Researcher: The target is a predicted nucleotidyltransferase from Aeropyrum camini; the sequence may be one domain of it.
Target sequence: MRDLMHSRGDLEKTVLRIIRQIVLEEAVKLGVEIDEIVLFGSRARGEAREDSDYDILVVVKGNVGRVERRILSTRIASRAARELLIPVDVIVTTVERWRKYSKTVGTVEEAAAGEGGSLVGNRPGDSGTLK
Starting antibody Fv, heavy chain (HC) then light chain (LC): VH: QVQLQQSGAELARPGASVKLSCKASGYTFTYYSISWVKQRTGQGLEWIGENDLARDSVYHNEKFRGKATLTADKSSSTAYVQLSSLTSEDSAVYFCARTGSFSPLAYWGQGTLVTVSA VL: DVLMTQTPLSLPVSLGDQASISCRSSQSGPEHLSRYGREWYLQKPGQSPKLLIYKLSDRASGVPDRFSGSGSGTDFTLKISRVEAEDLGVYYCFQGFHTPHTFGGGTKLEIK

Structure prediction before any mutation:
């Protein structure tokens, strides 16, 4: 997983941090723990226009069923649309599905694994908070 | 319910270092950034930098690079700023603040006074 | 760095007056995102700063509706429709869009 935050200008960094914060806050409200938040699609590939969608995969911990995942994705997308005025497409998956499908052609998990960058977690070489 | 509790006042000699702490409670510590803000007596506010705890990344105001080092201990939910090579210019109140939605510094600690006397 | 020019430096008022404080940033983000990171803080003597306004015009929890924020482009304004004694102190504008984040120089709201 690539760290796309270092290669982004102030504009995209600000948007991505806001999206991440929305995800984290909505997860807390539903009692769901976040494992990873992945930017993928045209923004991750460097092919995006300024008004292009943000494609976000949210990986949750635990045995979170399909209904709860859909509720979470809807809350995130609705809030992001309202607050950012930019289309944000949100898919919620589990750690188990992430592990299982990241190499399975035709899945969102495979697309995110191949082209995505993480908005959460430690990155190799980030010396600002290490040692 | 969100609380940021800062360590007590520091008196230091020029050339020394001090490490200030900011203990967080009432929320998931690693989901939010902690910023540090400097205020000299009778002066305005300066943003020192931010520890983005969700990514373990630090963003500095370049003015404070080498002066201020931001760290955190996730197990104790405590953020730190270490001030090195102290001079009288470093005498100030240092605040920690947690971000709220959409960036604002919504929750502030009470501040820690650092006095550097020659 | 984004320079935040705040005016006036001192604003003497009588209780019940309207008050207006202006802030100009040396640069802004794209128009559709320009409101993010535009904030106002109040600091009373001996206290930590307190968030009043974020996202250009949104009031923080517990902030009375006599406080309003507005602006466009590089300019934004805090207005107090009827100043009360609890409103006295130093007001700071802030931009949190560009790194490093920067505060304005402050405006002291005080009794004439």
């Amino acid at each position: 997983m690539r760290d796309l935050m270092h290669s982004r200008g102030d504009l995209e960094k600000t948007v991505l941090r806001i999206i991440r914060q929305i995800v984290l806050e909505e997860a807390v409200k539903l009692g769901v723990e976040i494992d990873e938040i992945v930017l993928f699609g045209s923004r991750a590939r460097g092919e995006a226009r300024e008004d292009s969608d943000y494609d976000i995969l949210v990986v949750v911990k635990g045995n979170v069923g399909r209904v709860e995942r859909r509720i979470l994705s809807t809350r995130i997308a609705s809030r992001a649309a309202r607050e950012l005025l930019i289309p944000v497409d949100v898919i919620v998956t589990t750690v188990e599905r992430w592990r299982k499908y990241s190499k399975t052609v035709g899945t969102v998990e495979e697309a995110a694994a191949g082209e995505g960058g993480s908005l959460v977690g430690n990155r190799p070489g980030d010396s600002g908070t290490l040692k | 319910q969100v609380q940021l509790q800062q360590s007590g006042a520091e008196l230091a000699r020029p050339g020394a270092s001090v490490k200030l702490s900011c203990k967080a409670s009432g929320y998931t510590f690693t989901y939010y950034s902690i910023s540090w803000v400097k205020q000299r007596t009778g002066q305005g506010l300066e943003w020192i930098g931010e520890n983005d705890l969700a990514r373990d990344s630090v963003y500095h105001n370049e003015k404070f690079r080498g002066k201020a080092t931001l760290t955190a201990d996730k197990s104790s939910s405590t953020a730190y700023v270490q001030l090195s090579s102290l001079t009288s210019e470093d005498s100030a109140v240092y605040f920690c603040a947690r971000t709220g939605s959409f960036s604002p510094l919504a929750y502030w600690g009470q501040g820690t006074l650092v006095t550097v006397s020659a | 760095d984004v320079l935040m020019t705040q005016t006036p430096l001192s604003l003497p008022v009588s209780l019940g007056d309207q008050a207006s404080i202006s802030c100009r940033s040396s640069q802004s983000g794209p128009e559709h995102l320009s409101r993010y990171g535009r904030e106002w803080y109040l600091q009373k003597p001996g206290q930590s700063p307190k968030l009043l306004i974020y996202k250009l015009s949104d009031r923080a929890s517990g902030v009375p509706d006599r406080f309003s924020g507005s602006g466009s482009g590089t300019d934004f304004t805090l207005k107090i429709s009827r100043v009360e004694a609890e409103d006295l102190g130093v007001y700071y504008c802030f931009q949190g869009f560009h790194t490093p984040h920067t505060f304005g120089g402050g405006t002291k709201l005080e009794i004439k």
Numbering is sequential along each chain. Everything said here about structure or binding is computed, not measured. The first candidate is LC T99D, in CDR-L3. Thr99 makes only marginal contact with target Asp10. What does an acid do there?

Modeller: It is predicted to be deleterious, so the starting design remains the incumbent. Asp99 forms a salt bridge with target Lys13, and the binder settles in a somewhat different position. A likely cost is the new negative charge near Asp10, which is also acidic; the added salt bridge evidently doesn't make up for it.

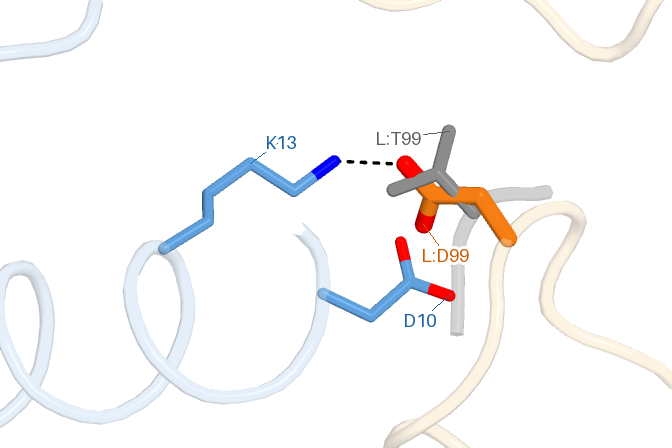
Close-up of LC T99D, with the old side chain in gray, the new one in orange and target residues Asp10 and Lys13 in blue. Each close-up shows one of several predicted models, with close polar atoms joined by dashes; a bond that most other predictions lack is treated as absent in the text.

Researcher: Next is HC D52G + LC F97Y, on the same incumbent. In CDR-H2, Asp52 holds a salt bridge with target Arg20. In CDR-L3, Phe97 lies against target Leu11 and Thr14. One substitution removes a charge and a side chain; the other adds a hydroxyl to an aromatic ring.

Modeller: A large predicted loss, and the incumbent stands. The model doesn't settle on a trustworthy placement for this candidate, so no new contacts can be read for either residue. Glycine cannot form the salt bridge that Asp52 made with Arg20, which may be part of the problem. The two changes came together, though, so the loss can't be divided between them.

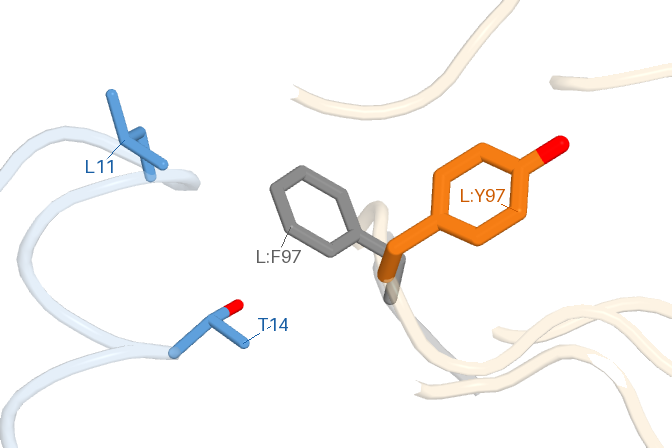
Close-up of LC F97Y, with target residues Leu11 and Thr14.

Researcher: Now HC Y31S + LC P30T. Tyr31, in CDR-H1, rests on target Leu24 and its side chain hydrogen-bonds to the backbone of target Ile34. Pro30, in CDR-L1, sits against target Leu11. Both replacements are small and polar.

Modeller: The modelled interaction gets weaker, and the incumbent is kept. Ser31 has a hydrogen bond from its own backbone to target Arg20, while Thr30 keeps only a slight touch on Leu11. The binder also shifts. That brings some compensation: HC Thr30 bonds to the backbone of target Gly121, HC Glu50 pairs with target Lys13, and LC Leu33 reaches Thr14. It isn't enough. The likely reason is lost nonpolar contact at Leu24 and Leu11, with the share of each substitution unknown.

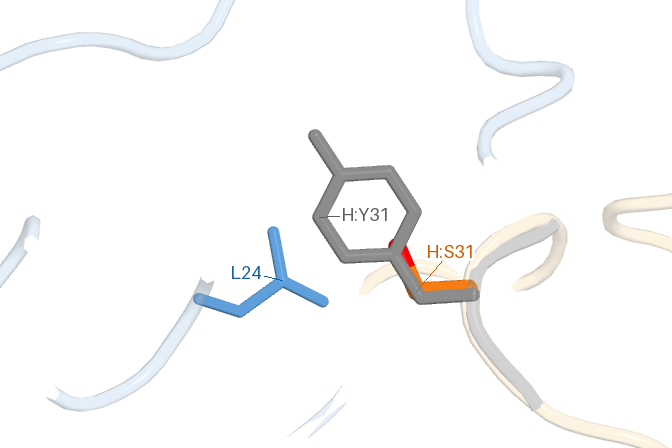
Close-up of HC Y31S, with the old binder laid onto the new pose and target residue Leu24 shown.

Researcher: The next candidate is HC A54V + HC S103L. Ala54, in CDR-H2, shares a backbone-to-backbone hydrogen bond with target Gly121. Ser103, in CDR-H3, has no lasting contact with the target. Both positions become larger and more nonpolar.

Modeller: This pair is predicted to be beneficial, and it becomes the incumbent. Val54 keeps the backbone bond to Gly121 and adds side-chain contact with target Arg20, Leu24 and Val120. Leu103 now lies against target Gln21, and neighboring HC Arg55 also reaches Val120. The extra nonpolar surface probably helps, but the candidate doesn't show which substitution matters more.

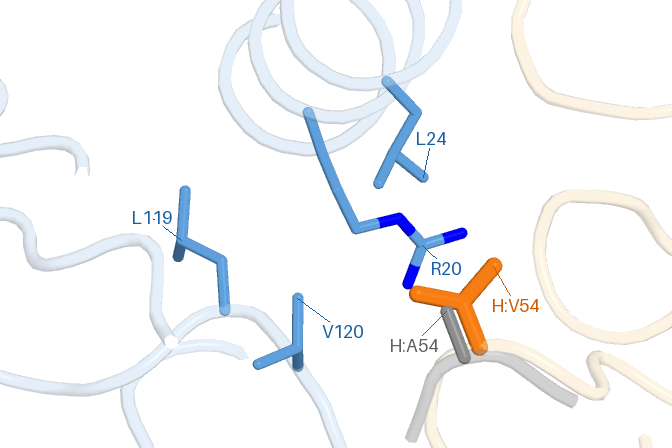
Close-up of HC A54V, with target residues Arg20, Leu24, Leu119 and Val120.

Researcher: With Val54 and Leu103 in place, consider HC R55K in CDR-H2. Arg55 has a salt bridge with target Asp3 and contacts Met5, Leu119 and Val120, but it also sits near Arg20, another positive charge. Lysine keeps the charge on a slimmer side chain.

Modeller: Predicted to be neutral, so Arg55 stays. Lys55 hydrogen-bonds to the backbone of target Ser118 and Val120 and still touches Val120. The salt bridge with Asp3 is gone, as is the closeness to Arg20. Those two changes may roughly cancel, one removing an attraction and the other a repulsion.

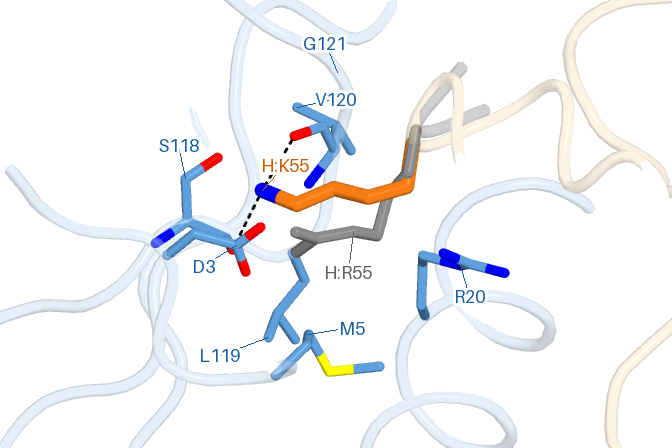
Close-up of HC R55K, with target residues Asp3, Met5, Arg20, Ser118, Leu119, Val120 and Gly121.

Researcher: Moving to CDR-L1: LC R35Y + LC Y36F. Arg35 only grazes target Glu83. Tyr36 rests on target Ile18 and hydrogen-bonds to both the side chain and the backbone of Glu83. Phenylalanine would give up that hydroxyl.

Modeller: The pair is predicted to stabilize the complex, and it joins the incumbent. Tyr35 makes light contact with Glu83 and Leu84. Phe36 loses the bonds to Glu83 but lies against Thr14 as well as Ile18. LC Lys55 loses its salt bridge with Glu83. On the heavy chain, Ser101 gains a hydrogen bond to target Arg79, Phe102 reaches Leu84 and Leu103 reaches Ile18. A more nonpolar contact around Ile18 may outweigh the lost polar ones, though the two substitutions aren't separated here.

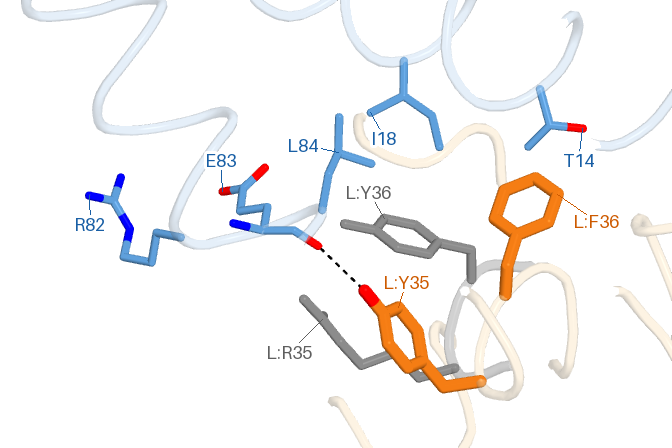
Close-up of LC R35Y and LC Y36F, with target residues Thr14, Ile18, Arg82, Glu83 and Leu84.

Researcher: On that new incumbent, HC F102L. Phe102, in CDR-H3, contacts target Ile18, Glu83 and Leu84. Does the position need an aromatic ring?

Modeller: There is no meaningful predicted change, and Phe102 is retained. Leu102 keeps contact with Glu83 only. Around it, LC Phe36 trades Thr14 for Leu84 and LC Phe97 touches Thr14, while HC Tyr32 leaves Gln21 and Val54 loses its backbone bond to Gly121. Leucine is still nonpolar, which may be why the site tolerates it.

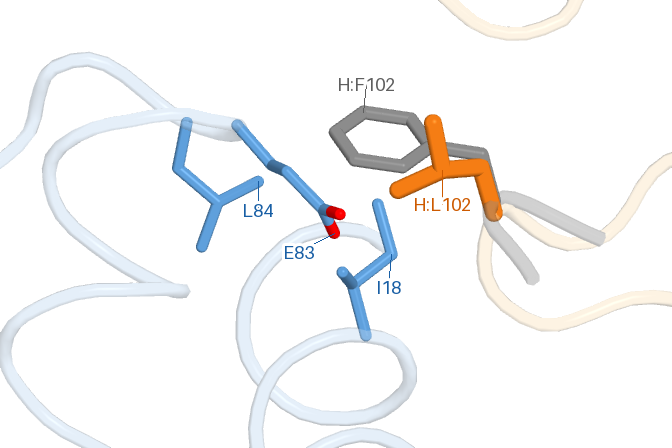
Close-up of HC F102L, with target residues Ile18, Glu83 and Leu84.

Researcher: Next, HC S101T + LC Y35R. Ser101, in CDR-H3, hydrogen-bonds to target Glu25 and Arg79. Tyr35 has its light contact with Glu83 and Leu84, and this candidate puts the original arginine back.

Modeller: Predicted to be neutral, so neither substitution is carried forward. Thr101 keeps both hydrogen bonds and adds contact with Glu25 through its extra methyl group. Arg35 finds no stable partner. The binder shifts: LC Leu33 gains Val15 and LC Phe36 swaps Thr14 for Leu84, but HC Tyr32 loses Gln21 and HC Arg55 loses Leu119. A gain at one position could be hiding a loss at the other; this pair alone can't tell.

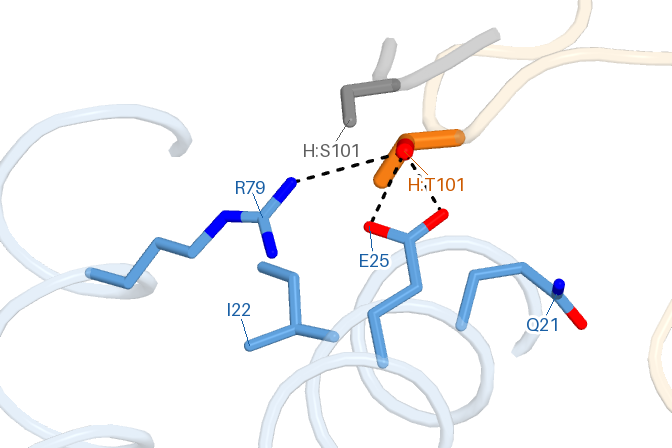
Close-up of HC S101T, with target residues Gln21, Ile22, Glu25 and Arg79.

Researcher: Then HC S101P + LC H32N. Ser101 again starts with its bonds to Glu25 and Arg79, and proline has no hydroxyl to offer. His32, in CDR-L1, lies against target Ile86.

Modeller: The modelled interaction stays about as strong, and the incumbent is unchanged. Pro101 only brushes Glu25 and Arg79. Asn32 turns to Leu11 and hydrogen-bonds to target Glu50. Meanwhile HC Arg55 regains its salt bridge with Asp3 and contact with Met5, again close to Arg20. The new polar contacts may offset the lost ones.

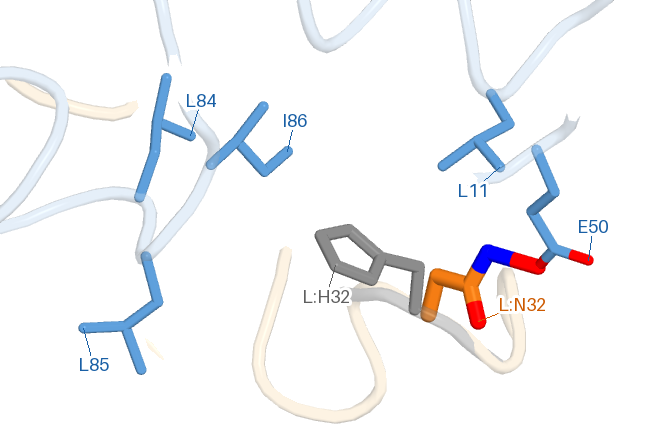
Close-up of LC H32N, with target residues Leu11, Glu50, Leu84, Leu85 and Ile86.

Researcher: What about HC S33V + LC E31Y? Ser33, in CDR-H1, hydrogen-bonds to target Arg17. Glu31, in CDR-L1, has no settled contact with the target.

Modeller: Neutral again in the predictions, with the incumbent kept. Val33 has only faint contact with Arg17 and Arg20, since valine's side chain cannot hydrogen-bond. Tyr31 on the light chain gains a hydrogen bond to target Glu50. One polar contact is lost and another appears, which fits the flat result.

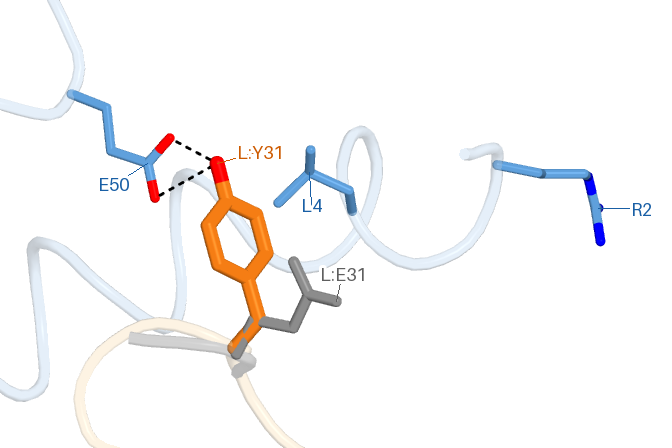
Close-up of LC E31Y, with target residues Arg2, Leu4 and Glu50.

Researcher: Back to CDR-H3 with HC F102R. Phe102 still touches Ile18, Glu83 and Leu84. Arginine could pair with the acidic Glu83.

Modeller: It does pair with Glu83 in the model, yet the candidate is predicted to be strongly deleterious, and the incumbent stays. Arg102 also sits near target Arg79, the binder shifts, and Ser101 loses its hydrogen bond to Arg79. Leucine at this position also gave up Ile18 and Leu84 without a penalty, so losing those contacts is a poor explanation by itself. The positive charge beside Arg79 is the likelier problem.

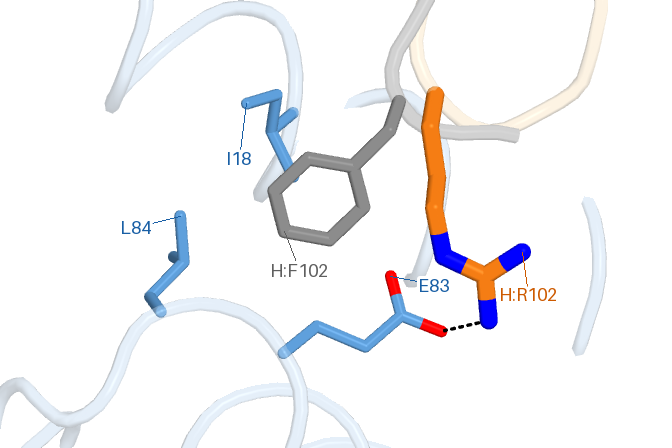
Close-up of HC F102R, with target residues Ile18, Glu83 and Leu84.

Researcher: Now HC Y31D + HC V54A. In the incumbent, Tyr31 lies against target Leu24 and Val28, and its backbone hydrogen-bonds to Gln21. Val54 contacts Arg20, Leu24 and Val120 and keeps the backbone bond to Gly121.

Modeller: The complex is predicted to be greatly destabilized, so both original residues remain. No dependable placement emerges, and the new contacts can't be described. Aspartate is a charged, poor match for nonpolar Leu24 and Val28, and alanine offers less surface than valine. Either could contribute.

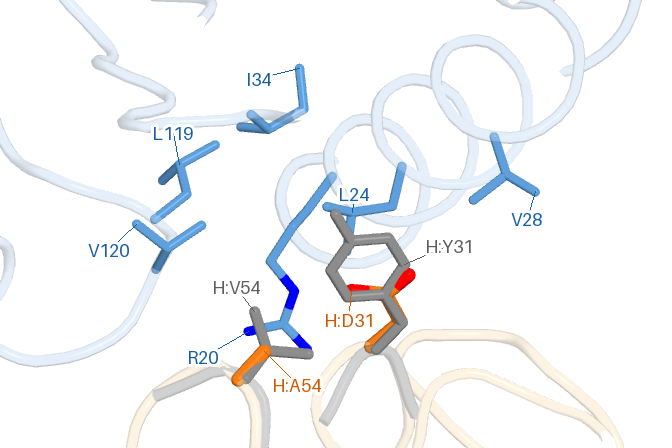
Close-up of HC Y31D and HC V54A, with the variant laid onto the earlier design's pose and target residues Arg20, Leu24, Val28, Ile34, Leu119 and Val120.

Researcher: Next, HC R55W + LC H32N. Arg55 now hydrogen-bonds to the backbone of Ser118 and contacts Leu119 and Val120. His32 lies against Ile86, as before.

Modeller: A plain predicted loss, with no change of incumbent. Trp55 keeps Leu119 but not the bond to Ser118 or the contact with Val120. Asn32 has only weak contact with Leu11 and Glu50, and the binder moves. H32N was part of an earlier neutral pair, so suspicion falls more on tryptophan, which lacks arginine's charge. That remains an inference.

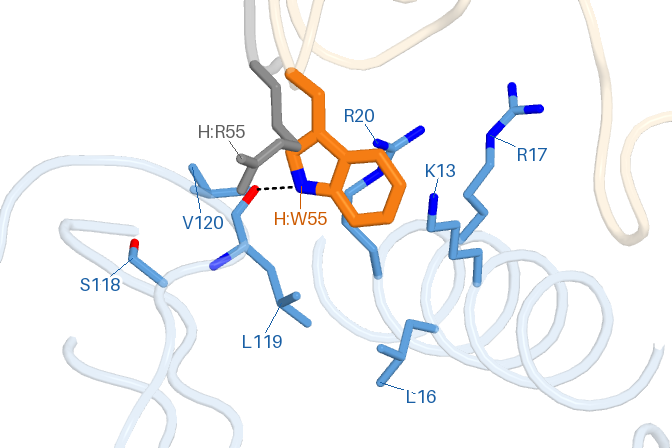
Close-up of HC R55W, with target residues Lys13, Leu16, Arg17, Arg20, Ser118, Leu119 and Val120.

Researcher: Consider HC V54A + HC L103S, which returns both positions to their starting residues. Val54 has its contacts with Arg20, Leu24, Val120 and Gly121; Leu103 now lies against Arg17 and Ile18.

Modeller: Predicted to be deleterious, so Val54 and Leu103 stay. Ala54 keeps Arg20 and the backbone bond to Gly121 but loses Leu24 and Val120. Ser103 has no stable contact. LC His32 gains Leu11, while HC Tyr32 loses Gln21 and Arg55 loses Val120. Less nonpolar surface is the probable cause, and the benefit of the original pair holds in the newer background.

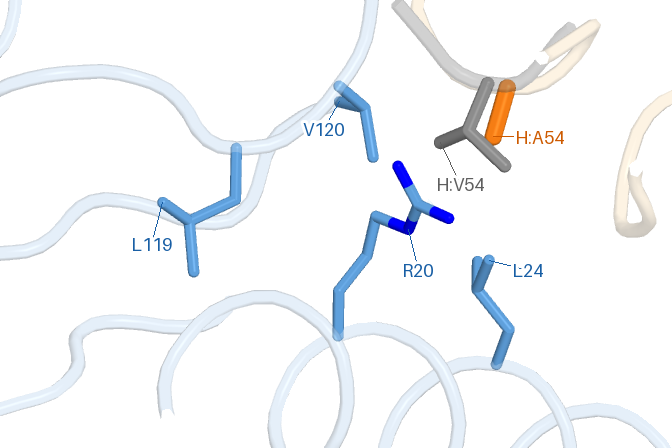
Close-up of HC V54A, with target residues Arg20, Leu24, Leu119 and Val120.

Researcher: And HC S101T by itself, leaving LC Tyr35 alone? Ser101 has its hydrogen bonds to Glu25 and Arg79.

Modeller: This substitution is predicted to be beneficial and becomes the incumbent. Thr101 keeps both bonds and adds contact with Glu25, probably through its methyl group. LC His32 gains Leu11 and LC Leu33 gains Val15, although HC Tyr32 leaves Gln21 and Leu103 leaves Ile18. Since the same threonine was neutral alongside Arg35, the comparison also suggests that Tyr35 is the better partner for it.

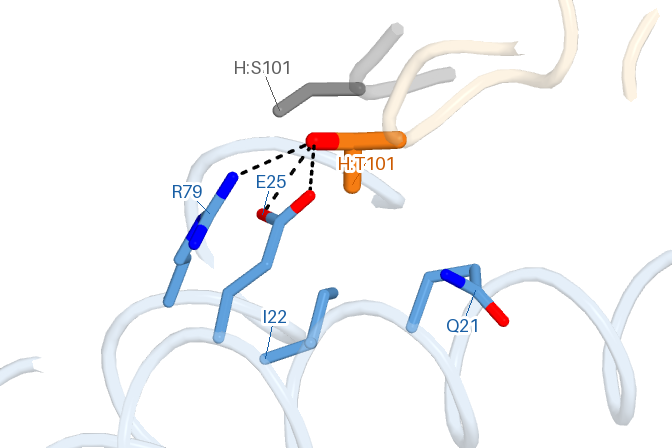
Close-up of HC S101T, with target residues Gln21, Ile22, Glu25 and Arg79.

Researcher: Which design is best overall, then?

Modeller: The one carrying HC A54V, S101T and S103L with LC R35Y and Y36F. It is predicted to be far better than the start.
Final design: VH: QVQLQQSGAELARPGASVKLSCKASGYTFTYYSISWVKQRTGQGLEWIGENDLVRDSVYHNEKFRGKATLTADKSSSTAYVQLSSLTSEDSAVYFCARTGTFLPLAYWGQGTLVTVSA VL: DVLMTQTPLSLPVSLGDQASISCRSSQSGPEHLSYFGREWYLQKPGQSPKLLIYKLSDRASGVPDRFSGSGSGTDFTLKISRVEAEDLGVYYCFQGFHTPHTFGGGTKLEIK

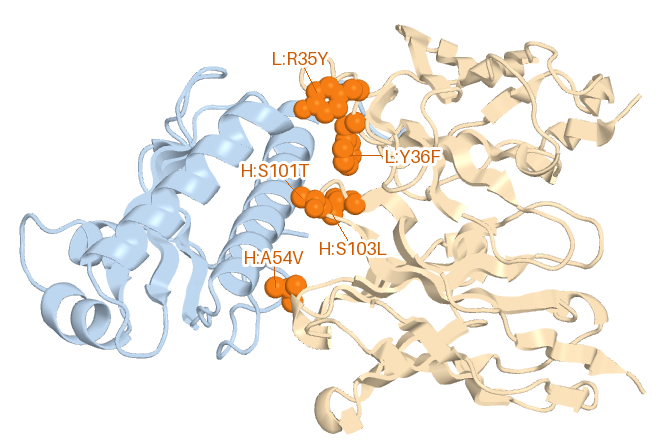
The whole final complex, with the target in pale blue, the binder in pale orange and the side chains that differ from the start as orange spheres.

Researcher: What does this target want from a binder?

Modeller: The predictions favor a heavy chain that fits nonpolar side chains between the target's charged ones. At HC 54, valine is preferred to alanine, and at HC 103 leucine to serine, though those two were only compared directly as a pair. HC 31 seems to want tyrosine against Leu24 and Val28: serine and aspartate both appeared in losing pairs. HC 102 accepts phenylalanine or leucine, but arginine should be avoided.

Polar positions matter too. HC 101 favors threonine, which bonds to Glu25 and Arg79 and adds a little contact. HC 55 tolerates arginine or lysine, while tryptophan is doubtful. Keeping the acid at HC 52 is prudent, as it pairs with Arg17 and Arg20 in the final model; its removal was tested only alongside LC F97Y.

On the light chain, Tyr35 and Phe36 are favored together, with Phe36 against Thr14 and Ile18. Keep Pro30 and Phe97 near Leu11 unless single substitutions show otherwise, and avoid an acid at LC 99, near Asp10. LC 31 and HC 33 look more permissive, having changed together without a predicted loss. LC 32 may be as well, but asparagine there appeared in one neutral pair and one losing pair.